Mutating a nanobody against a MarR family regulator

The target is a MarR family transcriptional regulator from Lactobacillus.

Target sequence: MNLKKHESISELVNLASVRATYAYEQYDKLMGITQYESIILYELFTHPRLSQKELVYRSGIPKQSISKGIHNLAELGYLEISSADQDKRVKYCSLTESGLAYAREKEGEILAIEKKVIDKLGFDRAALACQILAEWSDLLSKEIANLKEKKQK

Starting nanobody, numbered sequentially along the chain: QVQLQESGGGLVQAGGSLRLSCAASGTIFDDEIVGWYRQAPGKERELVASIVGEDITRYADSVKGRFTISRDNAKNTVYLQMNSLKPEDTAVYYCAVQFISLRYGGSYRQYWGQGTQVTVSS

In silico complex, binder last:
């Protein structure tokens, strides 16, 4: 691959994303849990009540994989499903008492690590980075959608 | 999925005030970015203000000191208070909720409202 002298900014952003993902994968390996278990436990430990749609939205993992993870954790007694008080069609997931203990064991350290990383970066700098990545992602998606329109013939 | 509904737009004289509301159909989580964007005729959409959590705010230079973003978690609603309005603030204003995570393969999610017109006459 022929890169410009300073490497493209898009390549640098992509490499940073890959390195962050890899670090999380090393954590999951250390804790002896799968990605799907880790994701569901992390989200429900930090947000005690989420619908399946919210879990899919926040993780970006396919609906069937999230559904399978939910059923597996429920079979282990770690997760329960309940209806919203005002809309019985909406199903929510929550951790059981044993699920909370398991999630604390598996995800408690990564939450502390994330907080430490943010403290070292500075909260304003971390918030700015999130804003810039959101804008970058929106612009990239818009330009790819424009290309899709051009190629639909 | 979360649906967003803007309200509070309209016609106002220069120097006036408006308050825009963005009501969400579900929870807006503390790690999600809520932003107000605007698009004037013939221009690209631009960020006006954003909020993360309860109080981490950012503003475009053109609106600093005049606009204030805030949120009410009990109502799943985010507000944009617009004071000292100028004709150049005329645009369609959109709210958006955006989420970025590097943990899950670098995920990015966004939802947009349908927009509300703000017109500032001289």
């Amino acid at each position: 691959m022929n890169l410009k002298k300073h490497e493209s900014i898009s390549e640098l952003v992509n490499l940073a994303s890959v390195r962050a993902t890899y670090a999380y994968e090393q954590y999951d390996k250390l804790m002896g849990i799968t990605q799907y278990e880790s994701i569901i436990l992390y989200e429900l430990f930090t947000h005690p009540r989420l619908s399946q749609k919210e879990l899919v939205y926040r993780s970006g993992i396919p609906k069937q994989s999230i559904s399978k993870g939910i059923h597996n954790l429920a079979e282990l007694g770690y997760l329960e499903i309940s209806s919203a008080d005002q809309d019985k069609r909406v199903k929510y997931c929550s951790l059981t008492e044993s699920g909370l203990a398991y999630a604390r064991e598996k995800e408690g350290e990564i939450l502390a690590i994330e907080k430490k990383v943010i403290d070292k970066l500075g909260f304003d700098r971390a918030a700015l980075a999130c804003q810039i990545l959101a804008e970058w992602s929106d612009l990239l998606s818009k330009e790819i959608a424009n290309l899709k329109e051009k190629k639909q013939k | 999925q979360v649906q967003l509904q803007e309200s509070g737009g309209g016609l106002v004289q220069a120097g006036g005030s408006l308050r825009l509301s963005c009501a969400a159909s579900g929870t807006i989580f503390d790690d999600e970015i809520v932003g107000w964007y605007r698009q004037a005729p013939g221009k690209e959409r631009e960020l006006v203000a954003s909020i993360v959590g309860e109080d981490i705010t950012r503003y475009a230079d053109s609106v600093k000191g005049r606009f204030t973003i805030s949120r009410d978690n009990a109502k799943n609603t985010v507000y944009l208070q617009m004071n000292s309005l100028k004709p150049e603030d005329t645009a369609v204003y959109y709210c958006a909720v955006q989420f970025i995570s590097l943990r899950y393969g670098g995920s990015y999610r966004q939802y947009w409202g349908q927009g509300t017109q703000v017109t500032v006459s001289s």

Every structure and outcome here reflects a computational prediction of the interface, not a laboratory measurement.

Step 1. The nanobody receives D31→S/L102→K/Q110→H. D31 forms a salt bridge with target R58, L102 rests against target S17 and A20, and Q110 hydrogen-bonds to target D138. Predicted affinity is far lower, and the starting design is kept. No reliable binding mode emerges, so contacts cannot identify the cause, although burying a lysine in place of leucine may be costly.

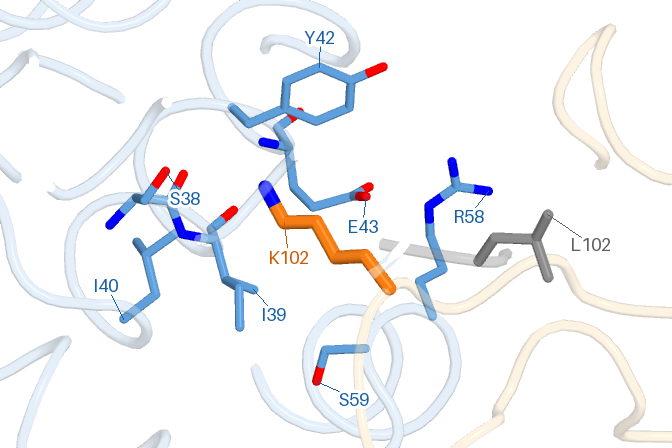
L102→K, overlaid on the starting pose near target I39, Y42 and E43, with the old side chain gray, the new one orange and target residues blue. These views use one predicted model apiece and draw its polar contacts as dashes; the text counts only contacts that most of the models share.

Step 2. In F29→Y/S107→R, the original phenylalanine contacts target H47, L50, E54 and R58, while the serine grazes target R58 and S59. The pair is predicted to be neutral and is not kept. Y29 retains only target H47, whereas R107 hydrogen-bonds to the backbone of target S59 and meets G60. Gains and losses plausibly cancel.

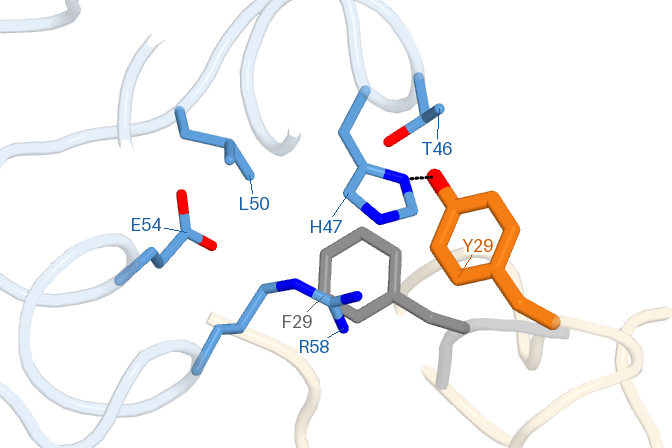
F29→Y beside target H47, L50, E54 and R58.

Step 3. S50→K/F99→G/G106→D replaces a serine hydrogen-bonded to target Q131, a phenylalanine lying against target R58 and a glycine near target S17 and T21. The set is predicted to be strongly deleterious and is discarded. The complex is too uncertain to interpret, but two larger, charged side chains may be hard to accommodate.

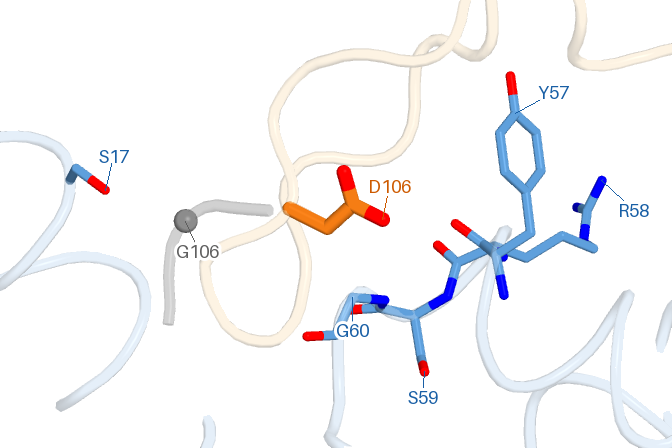
G106→D with target S17 and Y57 to G60.

Step 4. V97→L/S107→D alters two residues with marginal contacts, V97 with target Y57 and S107 with target R58 and S59. Predicted affinity falls sharply, so the starting design stays. There is no dependable structure to explain this. Since arginine was tolerated at binder position 107, negative charge there is a suspect, as is the extra bulk at 97.

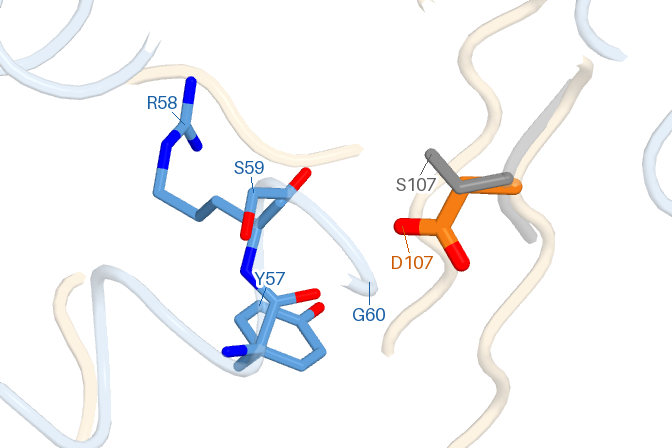
S107→D, overlaid on the starting pose near target Y57 to G60.

Step 5. Next comes F29→Q/I56→V/R103→I. F29 covers the patch around target H47, and I56 touches target F123. R103 lies against target Y24 and Y42, hydrogen-bonds to S38 and forms salt bridges with D28 and E107. The variant has much lower predicted affinity and is dropped. No convincing complex forms. Losing R103 is the likeliest cause, because isoleucine cannot replace its polar interactions, though that mutation is not tested alone.

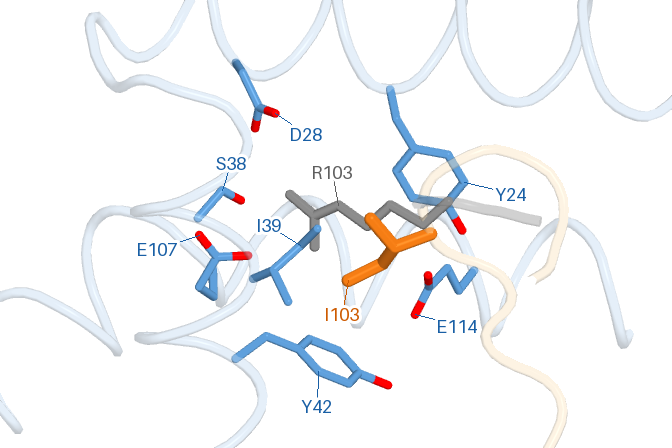
R103→I among target Y24, D28, S38, Y42 and E107.

Step 6. Before E32→D/I56→V/Y104→R, E32 hydrogen-bonds to target Y57, I56 meets target F123, and Y104 contacts target I39 and S59. Predicted affinity is essentially unchanged, and the mutations are set aside. D32 preserves the hydrogen bond, V56 adds target A127, and R104 shifts to target Y36, G60 and I61. The contacts appear to be rearranged without net benefit.

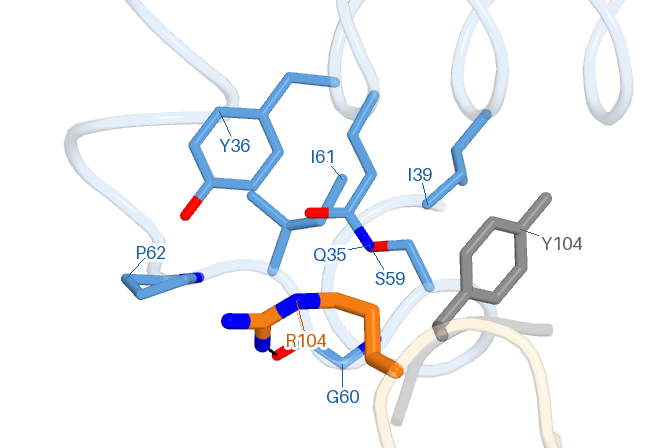
Y104→R near target Y36, I39, G60 and I61.

Step 7. D31→N/Y104→K neutralizes the aspartate paired with target R58 and removes the ring beside target I39 and S59. This is predicted to be highly deleterious and is rejected. The nanobody's placement becomes uncertain, leaving the cause open. As in step 1, losing the D31 salt bridge may contribute.

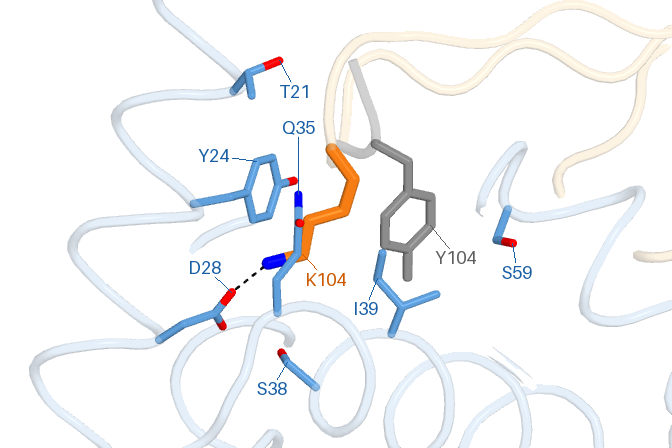
Y104→K with target Q35, I39 and S59.

Step 8. E32→D/I56→V revisits the residues contacting target Y57 and F123, leaving Y104 in place. The pair is predicted to be beneficial and gives the best design so far. D32 now only skims target R58, but V56 contacts target F123, D124 and A127, and its backbone hydrogen-bonds to Q131. The nanobody's own R58 gains a salt bridge with target E135. The smaller valine may let the CDR2 loop settle closer, and comparison with step 6 suggests that Y104→R offsets the gain.

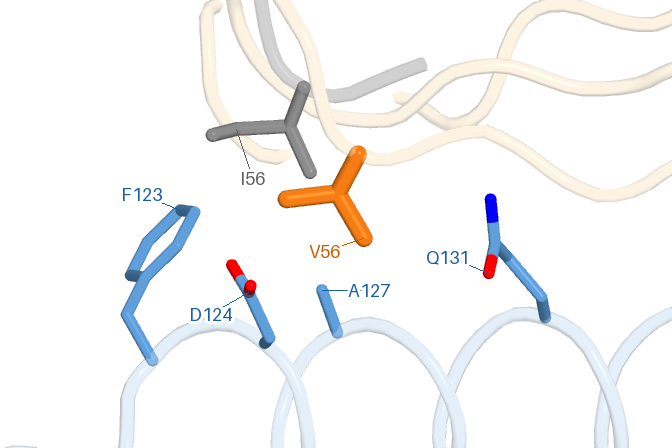
I56→V beside target F123, D124, A127 and Q131.

Step 9. Q98→G/F99→R/R109→N changes the CDR3 loop, where Q98 touches target A134, F99 touches target R58, and R109 bonds to the backbone of target Y57. Predicted affinity is higher, and all three are carried forward. G98, R99 and N109 each hydrogen-bond with target Y57, and R99 also bonds to the backbone of target R58, despite their like charges. Glycine's flexibility may help the loop make these bonds, but no single mutation can be credited.

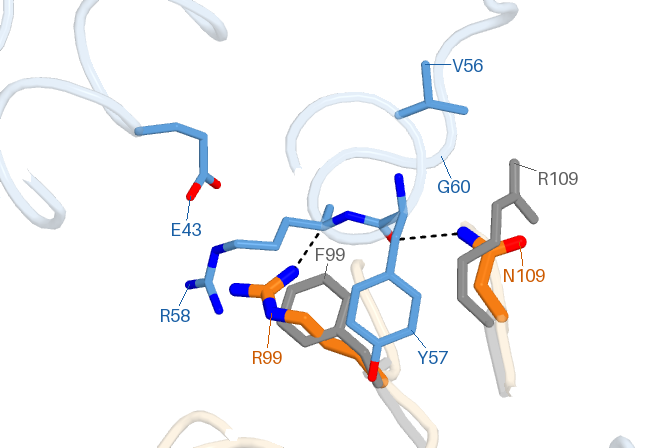
F99→R and R109→N around target Y57, R58 and G60.

Step 10. In L102→F/Y104→Q/Q110→R, the outgoing leucine contacts target S17 and A20, the tyrosine contacts target Q35, I39 and I61, and the glutamine scarcely reaches target Y57 and D138. Predicted affinity rises, making this the best design so far. F102 lies against target C130 and L133 while keeping a backbone bond to T21. Q104 hydrogen-bonds to target Q35, and R110 forms a salt bridge with target D138. Each pairing could help: aromatic ring with nonpolar surface, amide with amide, and base with acid.

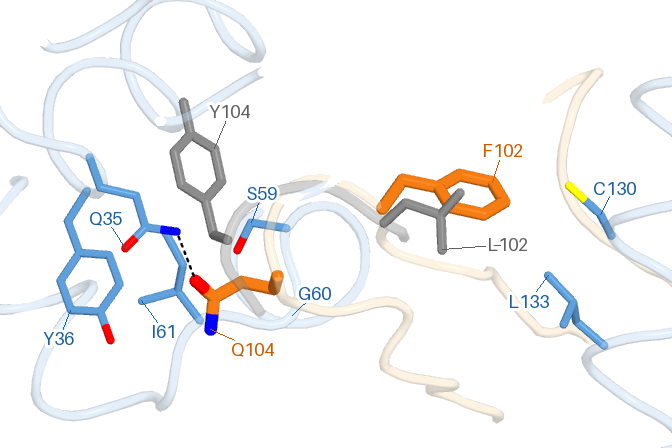
Y104→Q and L102→F with target Q35, I61, C130 and L133.

Step 11. G98→Q/R99→F/Q104→R restores two original residues and places arginine at 104. G98, R99 and Q104 currently hydrogen-bond to target Y57, R58 and Q35, respectively. With far lower predicted affinity, the variant is not kept. Q98 and F99 still engage target Y57, but R104 merely rests on target I39, and binder S101 and R103 lose bonds to target R58 and Q35. A disrupted hydrogen-bond network is a plausible cause.

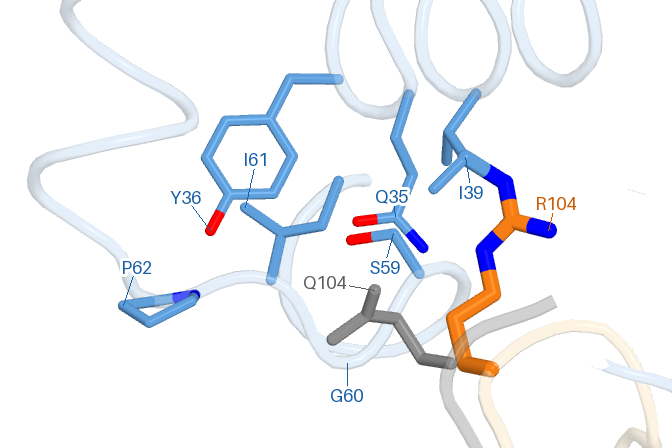
Q104→R near target Q35, I39, G60 and I61.

Step 12. F29→Q/I33→L/Y108→L changes three packing residues: F29 against target H47 and R58, I33 against target C130 and Q131, and Y108 against target A134. The predicted effect is neutral, so the best design so far stands. Q29 makes only glancing contact, L33 loses target C130, and L108 retains target A134. Neither aromatic ring seems essential in this combination.

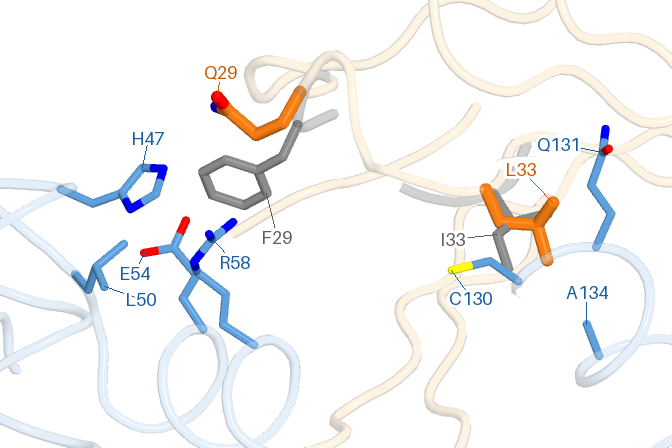
I33→L and F29→Q with target H47, R58, C130 and Q131.

Step 13. With I51→V/S101→R/G106→K, the main contacts at stake are the hydrogen bonds from S101 to the backbone of target R58 and S59. I51 and G106 just brush target Q131 and S17, respectively. Predicted affinity is lower, and the set is discarded. V51 and K106 remain peripheral, while R101 trades the backbone bonds for a salt bridge with target E43. The short serine may hold the loop in place better.

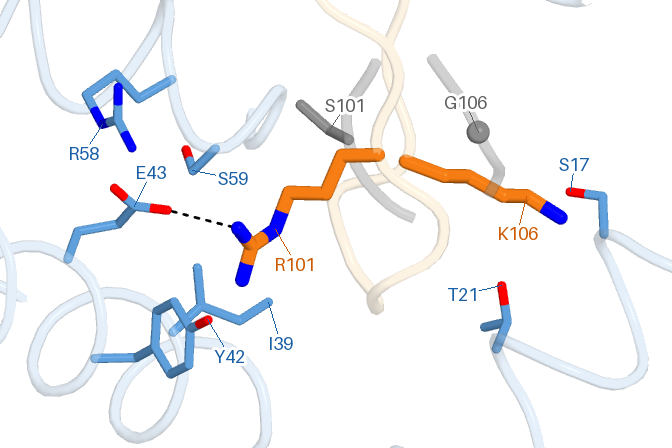
S101→R and G106→K with target S17, E43, R58 and S59.

Step 14. D31→T/S107→D replaces residues that now lightly touch target R58 and G60, respectively. The pair is predicted to be severely deleterious and is dropped. T31 has no stable contact and D107 stays marginal. Elsewhere, binder D32, G98 and R99 lose interactions with target Y57, although R99 gains a salt bridge with target E43. The harm thus appears indirect. As in step 4, aspartate at 107 is suspect, perhaps repelled by the target's backbone carbonyls.

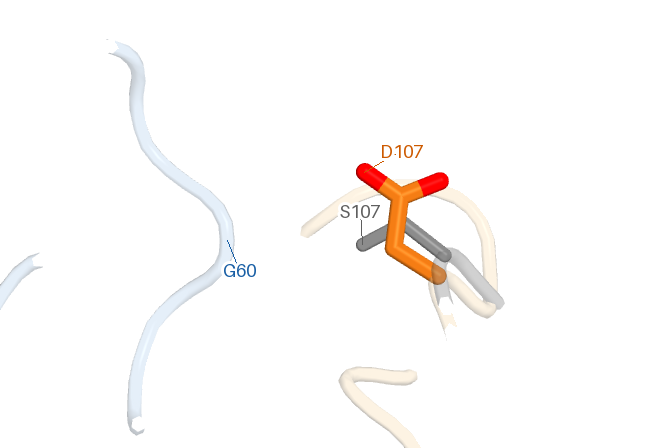
S107→D beside target G60.

Step 15. I33→L/Y108→M alters the isoleucine contacting target C130 and Q131 and the tyrosine contacting target A134. The combination is predicted to be deleterious and is not retained. L33 keeps only target Q131, and M108 still meets target A134. These contacts match those in neutral step 12, so they do not explain the difference.

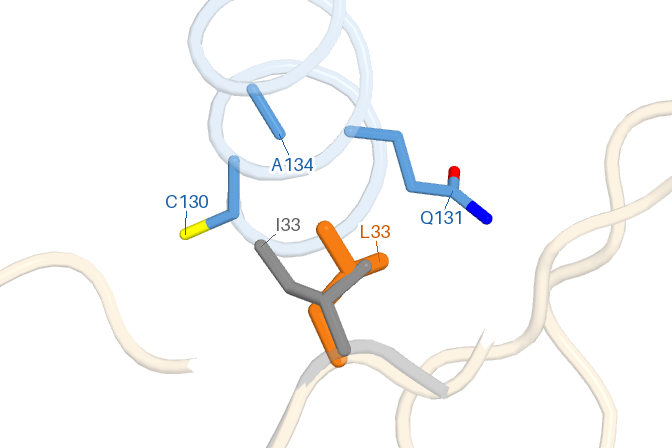
I33→L near target C130, Q131 and A134.

The best design overall comes from step 10 and also carries the mutations of steps 8 and 9. Its predicted affinity is far higher than that of the starting nanobody.

Final sequence: QVQLQESGGGLVQAGGSLRLSCAASGTIFDDDIVGWYRQAPGKERELVASIVGEDVTRYADSVKGRFTISRDNAKNTVYLQMNSLKPEDTAVYYCAVGRISFRQGGSYNRYWGQGTQVTVSS

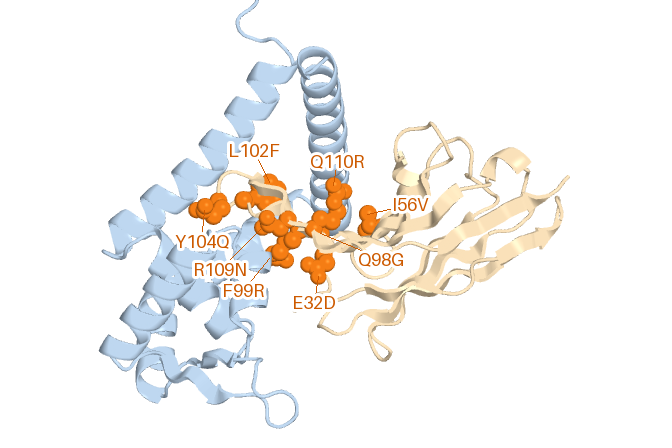
The final complex, with the target pale blue, the nanobody pale orange and side chains that differ from the start as orange spheres.

Against this target, the predictions favor an interface led by CDR3. Binder R103 pairs with target D28 and E107, and R110 with target D138. Hydrophobic I100 and F102 cover target C130 and L133, while the neutral amide of Q104 meets target Q35. Binder D32, G98, R99, S101 and N109 supply hydrogen bonds along target Y57 to S59, many involving backbone atoms. In CDR2, compact S50 and V56 suit the target helix around A127 and Q131.

The predictions disfavor arginine at binder position 104. They also disfavor combinations that replace R103, S101 or D31, put lysine at 102 or 104, add charge at 106, or place aspartate at 107, although none of these mutations is tested alone.